# Tuning a minibinder against a Nitrosopumilus response regulator receiver protein

The binder covered a patch of helix and adjoining loop on its target, a response regulator receiver protein from Nitrosopumilus. That surface mixed leucines, isoleucines, a proline and a phenylalanine with charged side chains, most of them acidic.

Target sequence: MGLTVQTCIIVDDDVQITELFSELMSLQGLTVLATGHNGLDAIKLYEKHNPDVVFLDVEMPKLNGIQALKEIKEIDSSANVVIVTGSTSGDIEKQLKENGVTEIVYKPFDIKKIGKIIESLNDTVSIYQ

Starting binder, 63 residues: QELEEYIKNSKDPEIAEKLANDLFDLFNEAYGRDFTVENIDDSPEDKRLMRLFQLYYKMYFKQ

Structure prediction before any mutation:
């Protein structure tokens, strides 16, 4: 596995999900720089840590994940944002795609799908090298 | 073992076993050890696996 994607932040209003996801990322060799629990956290943590990828829920208090994605893309148009959500609305999926989401993962997720997403990000960088 | 009982008493033992096997794959690579349902013990990594399994299982049956 390439080493281009090494760091992440994880943002979900469910503490058990952030714990689960943090452990899964660590086991796959990623460094979890921070966890957050709302869209405002996502923006603040992105600015502070400049992670290689953001794992971001949609339905969160204060600021939802679609709005957080928009704000993060305004800070860094090349940001890798992976949405991890229980939402199945076609309207939400359309909005995420319109705002440049890297990938959408639906809960309950298959941990092998997450691994493939990480591989895909590394493979894209490998192609340019 | 605790994992065996958890799977046996779960809402859907087949799904629970799949989730455990998914975690075994990750843990085997991370720790260089062959994790199985039968060999889970009280070591720190075993407790880490058990906690992660419980979280993964709970997420699977959430909406």
């Amino acid at each position: 596995m390439g080493l281009t994607v090494q760091t992440c932040i994880i943002v979900d209003d469910d503490v058990q999900i952030t714990e689960l996801f943090s452990e899964l990322m660590s086991l796959q060799g990623l460094t979890v720089l921070a966890t957050g629990h709302n869209g405002l956290d996502a923006i603040k943590l992105y600015e502070k840590h400049n992670p290689d990828v953001v794992f971001l829920d949609v339905e969160m208090p204060k600021l939802n994940g679609i709005q957080a994605l928009k704000e993060i893309k305004e800070i860094d148009s090349s940001a890798n944002v992976v949405i991890v959500t229980g939402s199945t609305s076609g309207d939400i999926e359309k909005q995420l795609k319109e705002n440049g989401v890297t990938e959408i993962v639906y809960k309950p997720f298959d941990i092998k799908k997450i691994g493939k997403i990480i591989e895909s990000l590394n493979d894209t960088v490998s192609i340019y090298q | 073992q605790e994992l065996e009982e958890y799977i046996k008493n779960s809402k859907d033992p087949e799904i629970a076993e799949k989730l455990a096997n998914d975690l075994f794959d990750l843990f085997n690579e991370a720790y260089g050890r062959d994790f199985t349902v039968e060999n889970i013990d009280d070591s720190p990594e075993d407790k880490r696996l058990m906690r992660l399994f419980q979280l993964y299982y709970k997420m699977y049956f959430k909406q």

Every structure and every effect on binding described here came from computation, not from measurement. Each step made one or more replacements in the best design so far, which I call the reference. Target residues are labelled as such, and all other residues belong to the binder.

## Step 1: R51V/L52Y

On the binder's helix 3, R51 formed a salt bridge with target E19, and L52 lay against target L20 and E23. Replacing both ranked far worse than the starting design. No reliable bound arrangement emerged, so there were no new contacts to inspect. The lost charge, the larger ring or both could have been responsible.

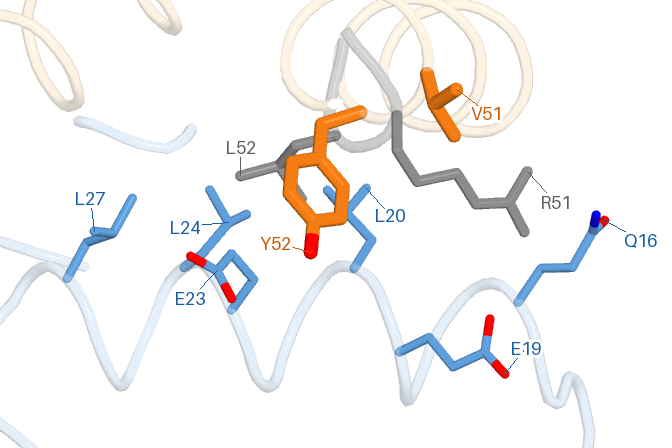
R51V/L52Y near target E19, L20 and E23, with old side chains in gray, new ones in orange and target residues in blue. In every panel, a dashed line is a polar contact in that particular model; the text goes by what most predictions agree on, which may be fewer bonds.

## Step 2: R48K/R51E

R48, also on helix 3, paired with target E23 and leaned on target L27, while R51 paired with target E19. This variant scored below the reference. Neither new residue held a steady contact, and M59 shifted from target P108 and F109 toward target Q16. Lysine may have lacked arginine's reach, and glutamate was probably unwelcome beside an acid, but their effects could not be separated.

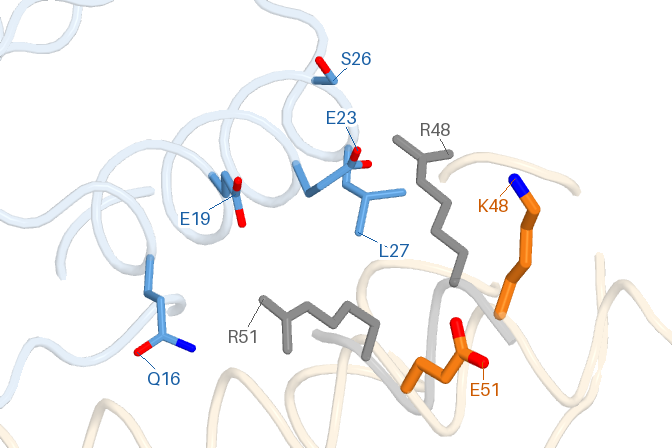
R48K/R51E shown with target E19, E23 and L27.

## Step 3: D22E

D22 on helix 2 touched target I111 and bridged to target K112, while sitting near the like charge of target D110. Lengthening it left the ranking about the same. E22 kept only its proximity to that acid, and the bridge from K18 to target D110 disappeared, suggesting that these charge pairs contributed little overall.

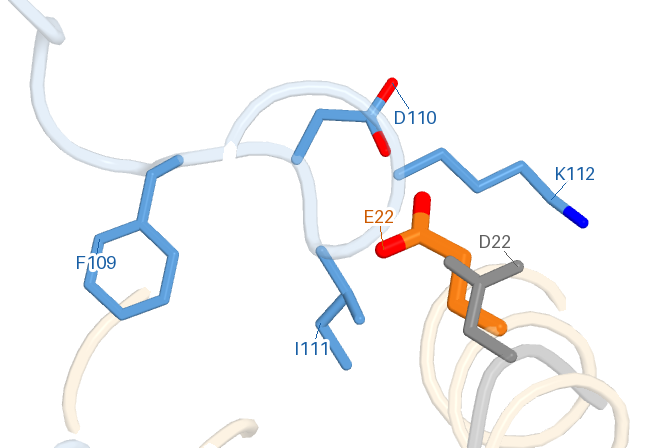
D22E beside target D110, I111 and K112.

## Step 4: R51G

Glycine removed the side chain that had bridged to target E19. The design ranked lower. G51 made no lasting contact, and M59 again left target P108 and F109 for target Q16. New contacts from K62 and Q63 did not compensate. Losing the charge pair was a likely cause, and glycine may also have loosened the helix.

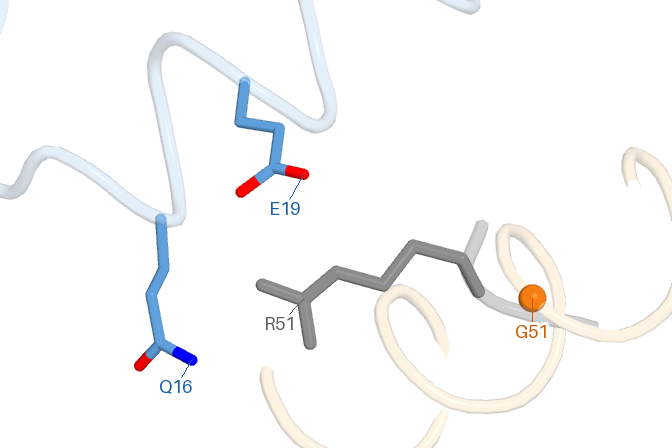
R51G with target Q16 and E19.

## Step 5: Y6M

Y6 sat on helix 1 with no stable contact to the target. With methionine there, the design scored about level with the reference. M6 did not engage the target either. Elsewhere, Y56 gained a hydrogen bond to the backbone of target F109 while K18 and D22 lost contacts, with no evident net effect.

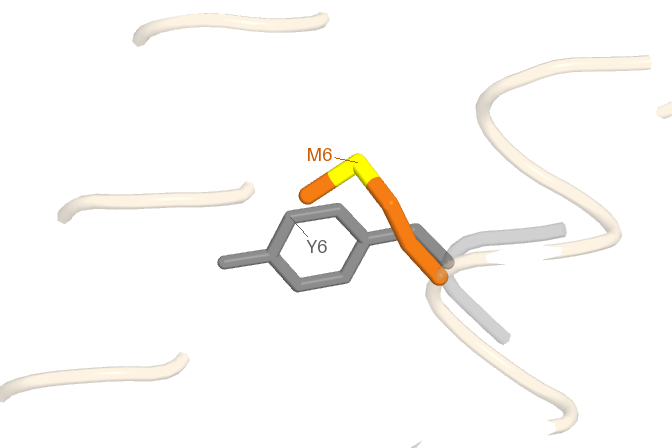
Y6M, with no target residue close enough to draw.

## Step 6: R51Y

An aromatic side chain took the place of the arginine paired with target E19. The result ranked worse than the reference, even though Y51 rested against that glutamate and hydrogen-bonded to it. Together with step 4, this suggested that the positive charge mattered at position 51, and that a neutral hydrogen bond was an inadequate substitute.

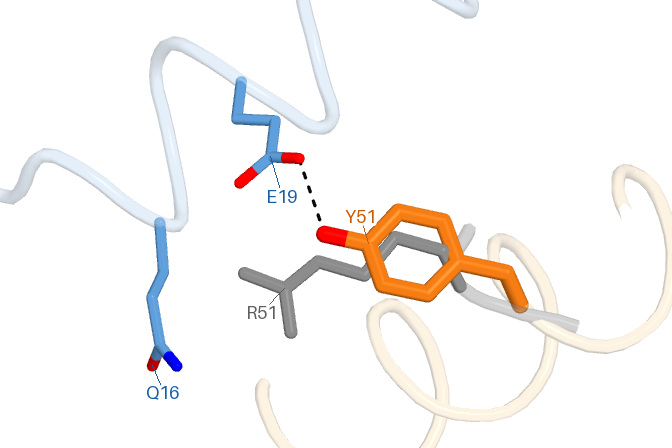
R51Y next to target Q16 and E19.

## Step 7: R48H/K62H

R48 had engaged target E23 and L27, and K62, in the binder's tail, had bridged to target D14. The double histidine variant scored far below the reference. H48 managed a hydrogen bond to target E23, H62 only grazed target P108, and L55 came away from target E19 and L20. Histidine is mostly neutral, so the missing salt bridges were a plausible cause, though neither replacement was tested alone.

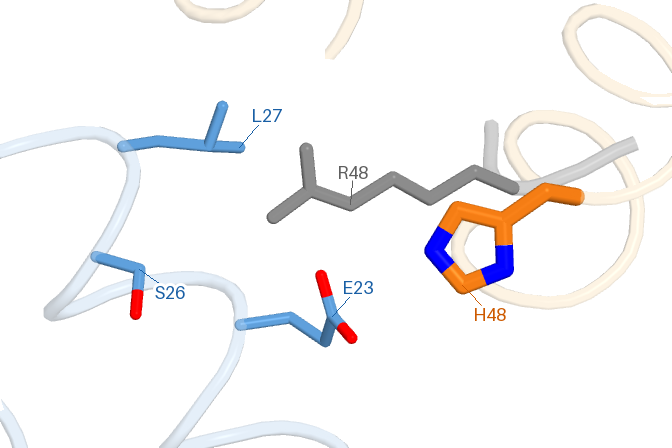
R48H with target E23, S26 and L27.

## Step 8: Y6L/Y60W

Y6 lay outside the interface, whereas Y60, near the end of helix 3, rested on target P108. This pair ranked higher and became the new reference, so both replacements were carried forward. L6 stayed clear of the target, and W60 still met target P108. A broader aromatic ring might cover proline better, but the contact partners were unchanged, and an effect of L6 on the binder's fold could not be excluded.

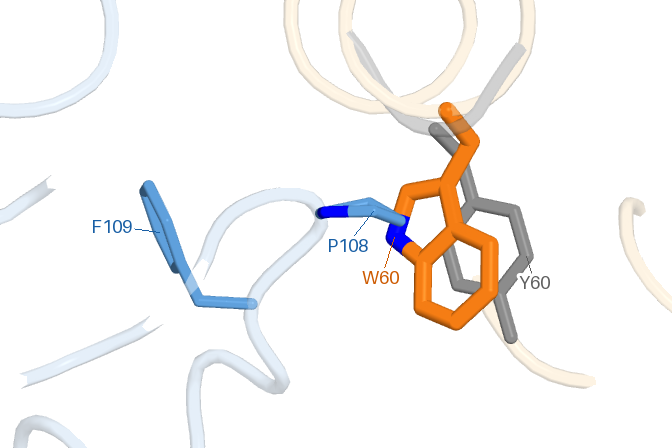
Y60W beside target P108 and F109.

## Step 9: R48E/K62S

These replacements removed the arginine contacting target E23 and L27 and the lysine paired with target D14. The variant scored below the new reference. E48 brought a negative charge close to target E23, S62 found no steady partner, and L52 lost touch with target L20. Repulsion and lost attraction probably both contributed.

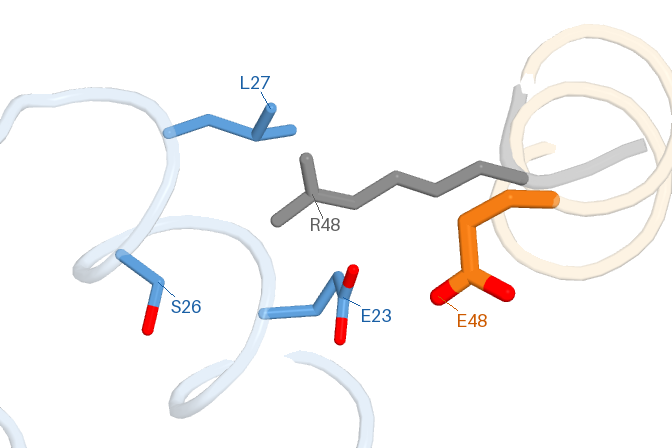
R48E near target E23, S26 and L27.

## Step 10: E29D

E29 on helix 2 had no regular partner on the target. Shortening it made no real difference to the ranking. D29 had no partner either, which fitted a conservative replacement outside the interface.

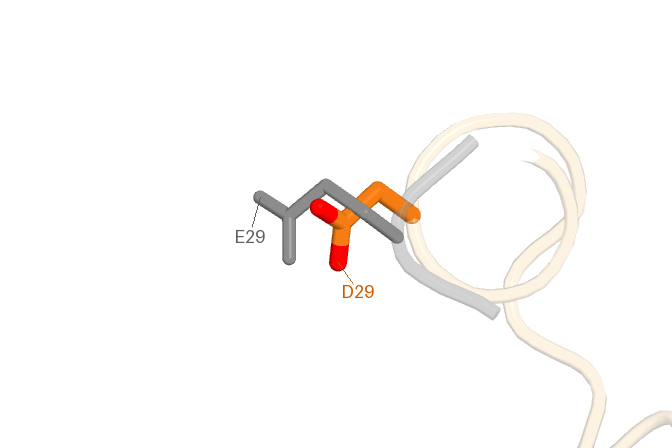
E29D, with no target residue within drawing range.

## Step 11: R48G/K58Q

R48 reached target E23 and L27, while K58, further along helix 3, just brushed target Q16. The combination ranked far lower than the reference. G48 held on to nothing, although Q58 formed a hydrogen bond with target Q16. I would suspect the loss of arginine, along with glycine's low helix propensity, but the paired replacement left that unproven.

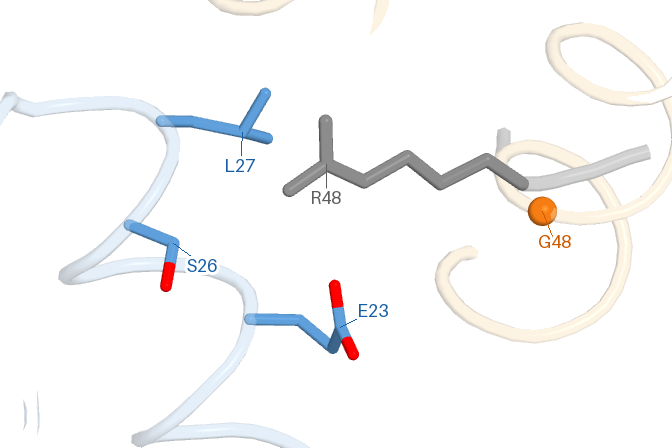
R48G shown with target E23, S26 and L27.

## Step 12: L52V

L52, which lay against target L20 and E23, was shortened to valine. This design scored above the reference and took its place, adding L52V to Y6L/Y60W. V52 touched only target E23, but nearby R48 now also pressed against that glutamate and hydrogen-bonded to target S26. D25 lost its contacts with target K112. The smaller side chain may have let helix 3 settle in a way that suited R48.

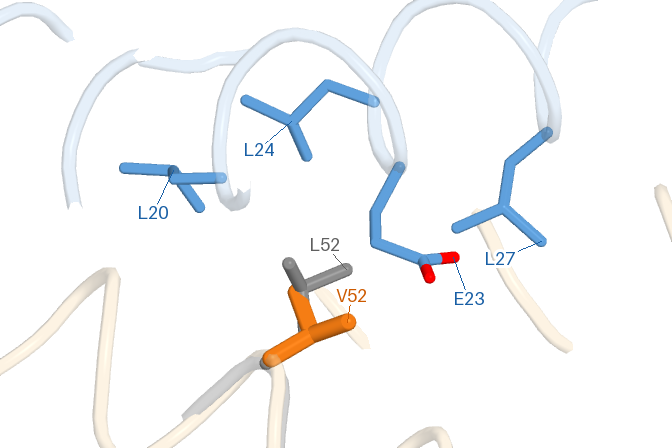
L52V among target L20, E23, L24 and L27.

## Step 13: D22E

In the updated reference, D22 still touched target I111, bridged to target K112 and sat near target D110. Glutamate ranked about the same here. As in step 3, only the closeness to target D110 remained, again implying that the other contacts were dispensable.

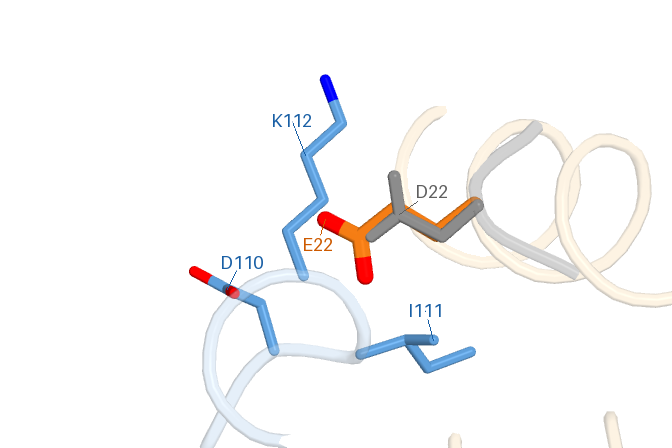
D22E with target D110, I111 and K112.

## Step 14: K47R

K47 neighboured R48 on helix 3 but had no sustained contact with the target. The arginine version scored on a par with the reference. R47 found no partner, and the bridge from D25 to target K112 returned without apparent benefit. Arginine seemed useful only where it could reach a target acid.

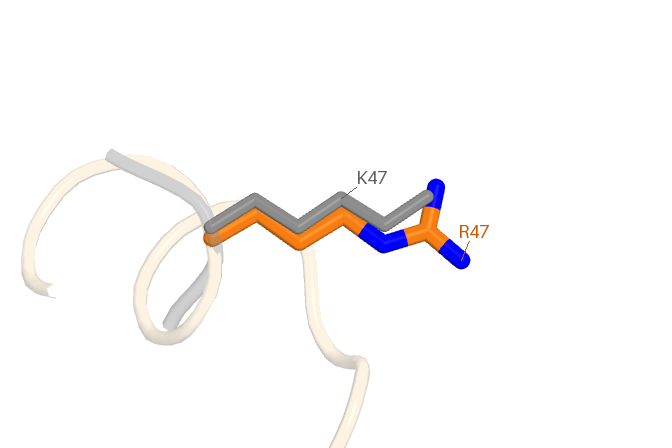
K47R, with no target residue near enough to show.

## Step 15: D22E/L49F

D22, beside target D110, I111 and K112, was replaced together with L49, a helix 3 residue outside the interface. The ranking hardly moved. E22 again kept only its proximity to target D110, and F49 made no steady target contact, so the extra bulk was apparently tolerated without adding anything.

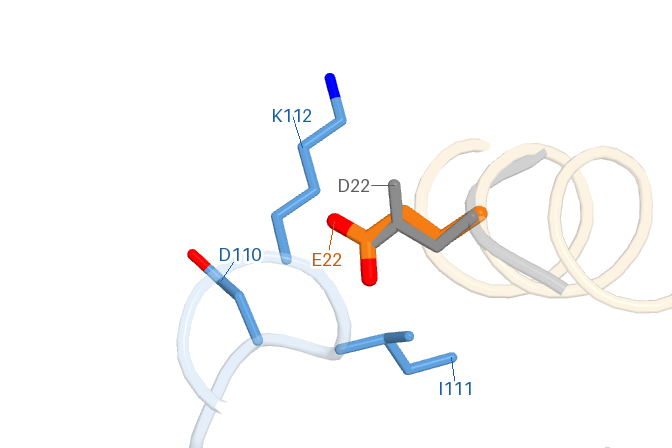
D22E near target D110, I111 and K112.

## Step 16: F27M/L55F

F27 on helix 2 rested on target L27, and L55 on helix 3 nestled among target Q16, E19 and L20. The variant ranked far worse than the reference. M27 still met target L27, but F55 retained only target L20. R51 lost its bridge to target E19, and R48 let go of target S26 and L27. The rigid ring at 55 may have displaced helix 3, though M27 could have shared the blame.

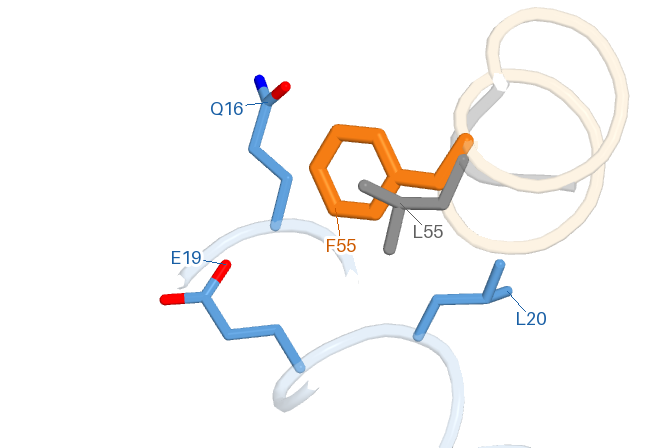
L55F beside target Q16, E19 and L20.

## Step 17: I40V

I40 lay in a binder loop and did not steadily touch the target. Valine scored much the same as the reference. V40 also stayed out of the interface, so the missing methyl group probably mattered little.

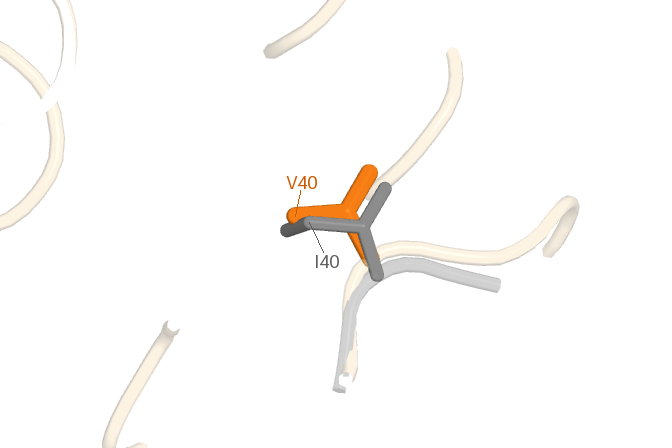
I40V, with no target residue close enough to appear.

## Step 18: E45A

E45, early in helix 3, had no consistent target contact. With alanine there, the design ranked about even with the reference. A45 made no contact either. K58 lost its hydrogen bond and packing with target Q16, which hinted that this interaction was a minor one.

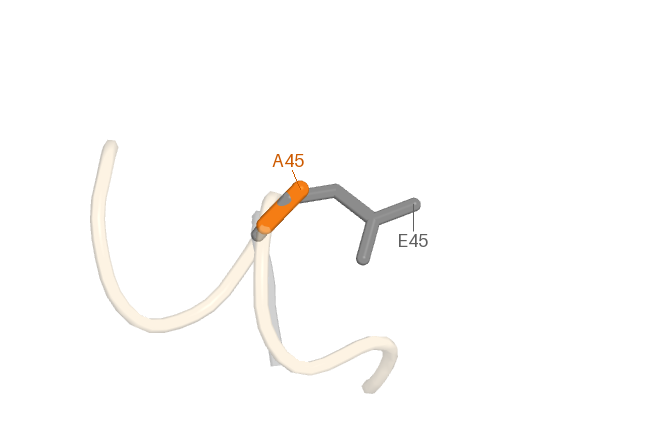
E45A, with no target residue in drawing range.

## Step 19: V52F/L55R

V52 touched target E23, and L55 covered target Q16, E19 and L20. Enlarging both gave a design that scored far below the reference. F52 spread across target L20, E23, L24, L27 and I111. R55 bridged to target E19, while R51 lost its own bridge to that residue. The new arginine may simply have taken over an existing partner at the cost of leucine's packing, and the ring may have crowded the interface. Whichever dominated, the wider contact at position 52 did not rescue the pair.

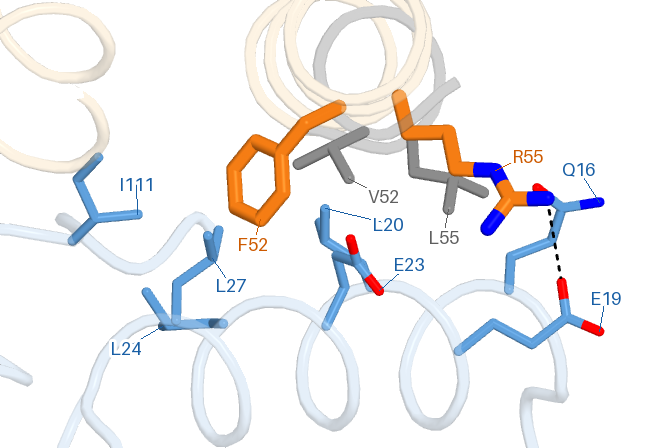
V52F/L55R with target E19, L20, E23, L24, L27 and I111.

## The best design and what this target wants

The best design overall came from step 12. It carried Y6L/L52V/Y60W, ranked better than the start and had a confidently predicted interface.

Final binder: QELEELIKNSKDPEIAEKLANDLFDLFNEAYGRDFTVENIDDSPEDKRLMRVFQLYYKMWFKQ

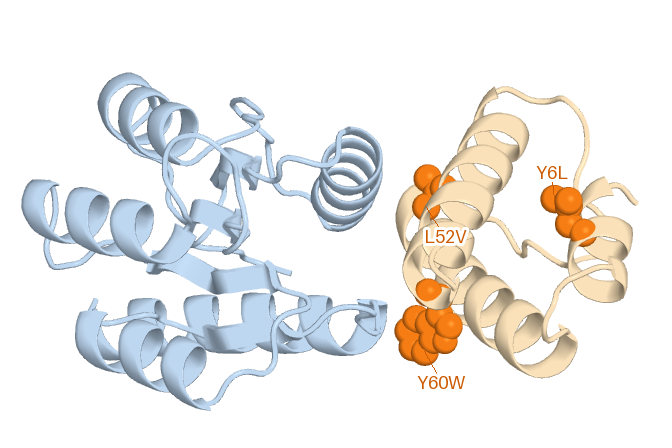
The whole final complex, with the target in pale blue, the binder in pale orange and side chains that differ from the start as orange spheres.

The predictions favored arginines facing the target's acidic helix: R51 for target E19, and R48 for target E23, S26 and L27. The evidence was cleanest at 51, where single replacements ranked lower. Every design lacking R48 also ranked lower, but each carried a second replacement.

Beside those charges, the predictions favored modest aliphatic side chains, with valine at 52 and leucine at 55. Further along, Y56 lay on target L20 and I111 and hydrogen-bonded to the latter's backbone, M59 spanned target I17, L20, P108 and F109, and W60 covered target P108 and F109. L26 and F27 added nonpolar contact around target L27. Tryptophan at 60 was favored only in company with Y6L, and positions 26, 56 and 59 were never varied, so their roles rested on modelled contacts alone.

For predicted binding, the things to avoid were neutralizing or reversing the charges at 48 and 51 and, on the evidence of paired replacements, putting bulky residues at 52 or 55. The charge pairs with target D110 and K112 appeared to matter little, and single replacements outside the interface left the ranking about where it was.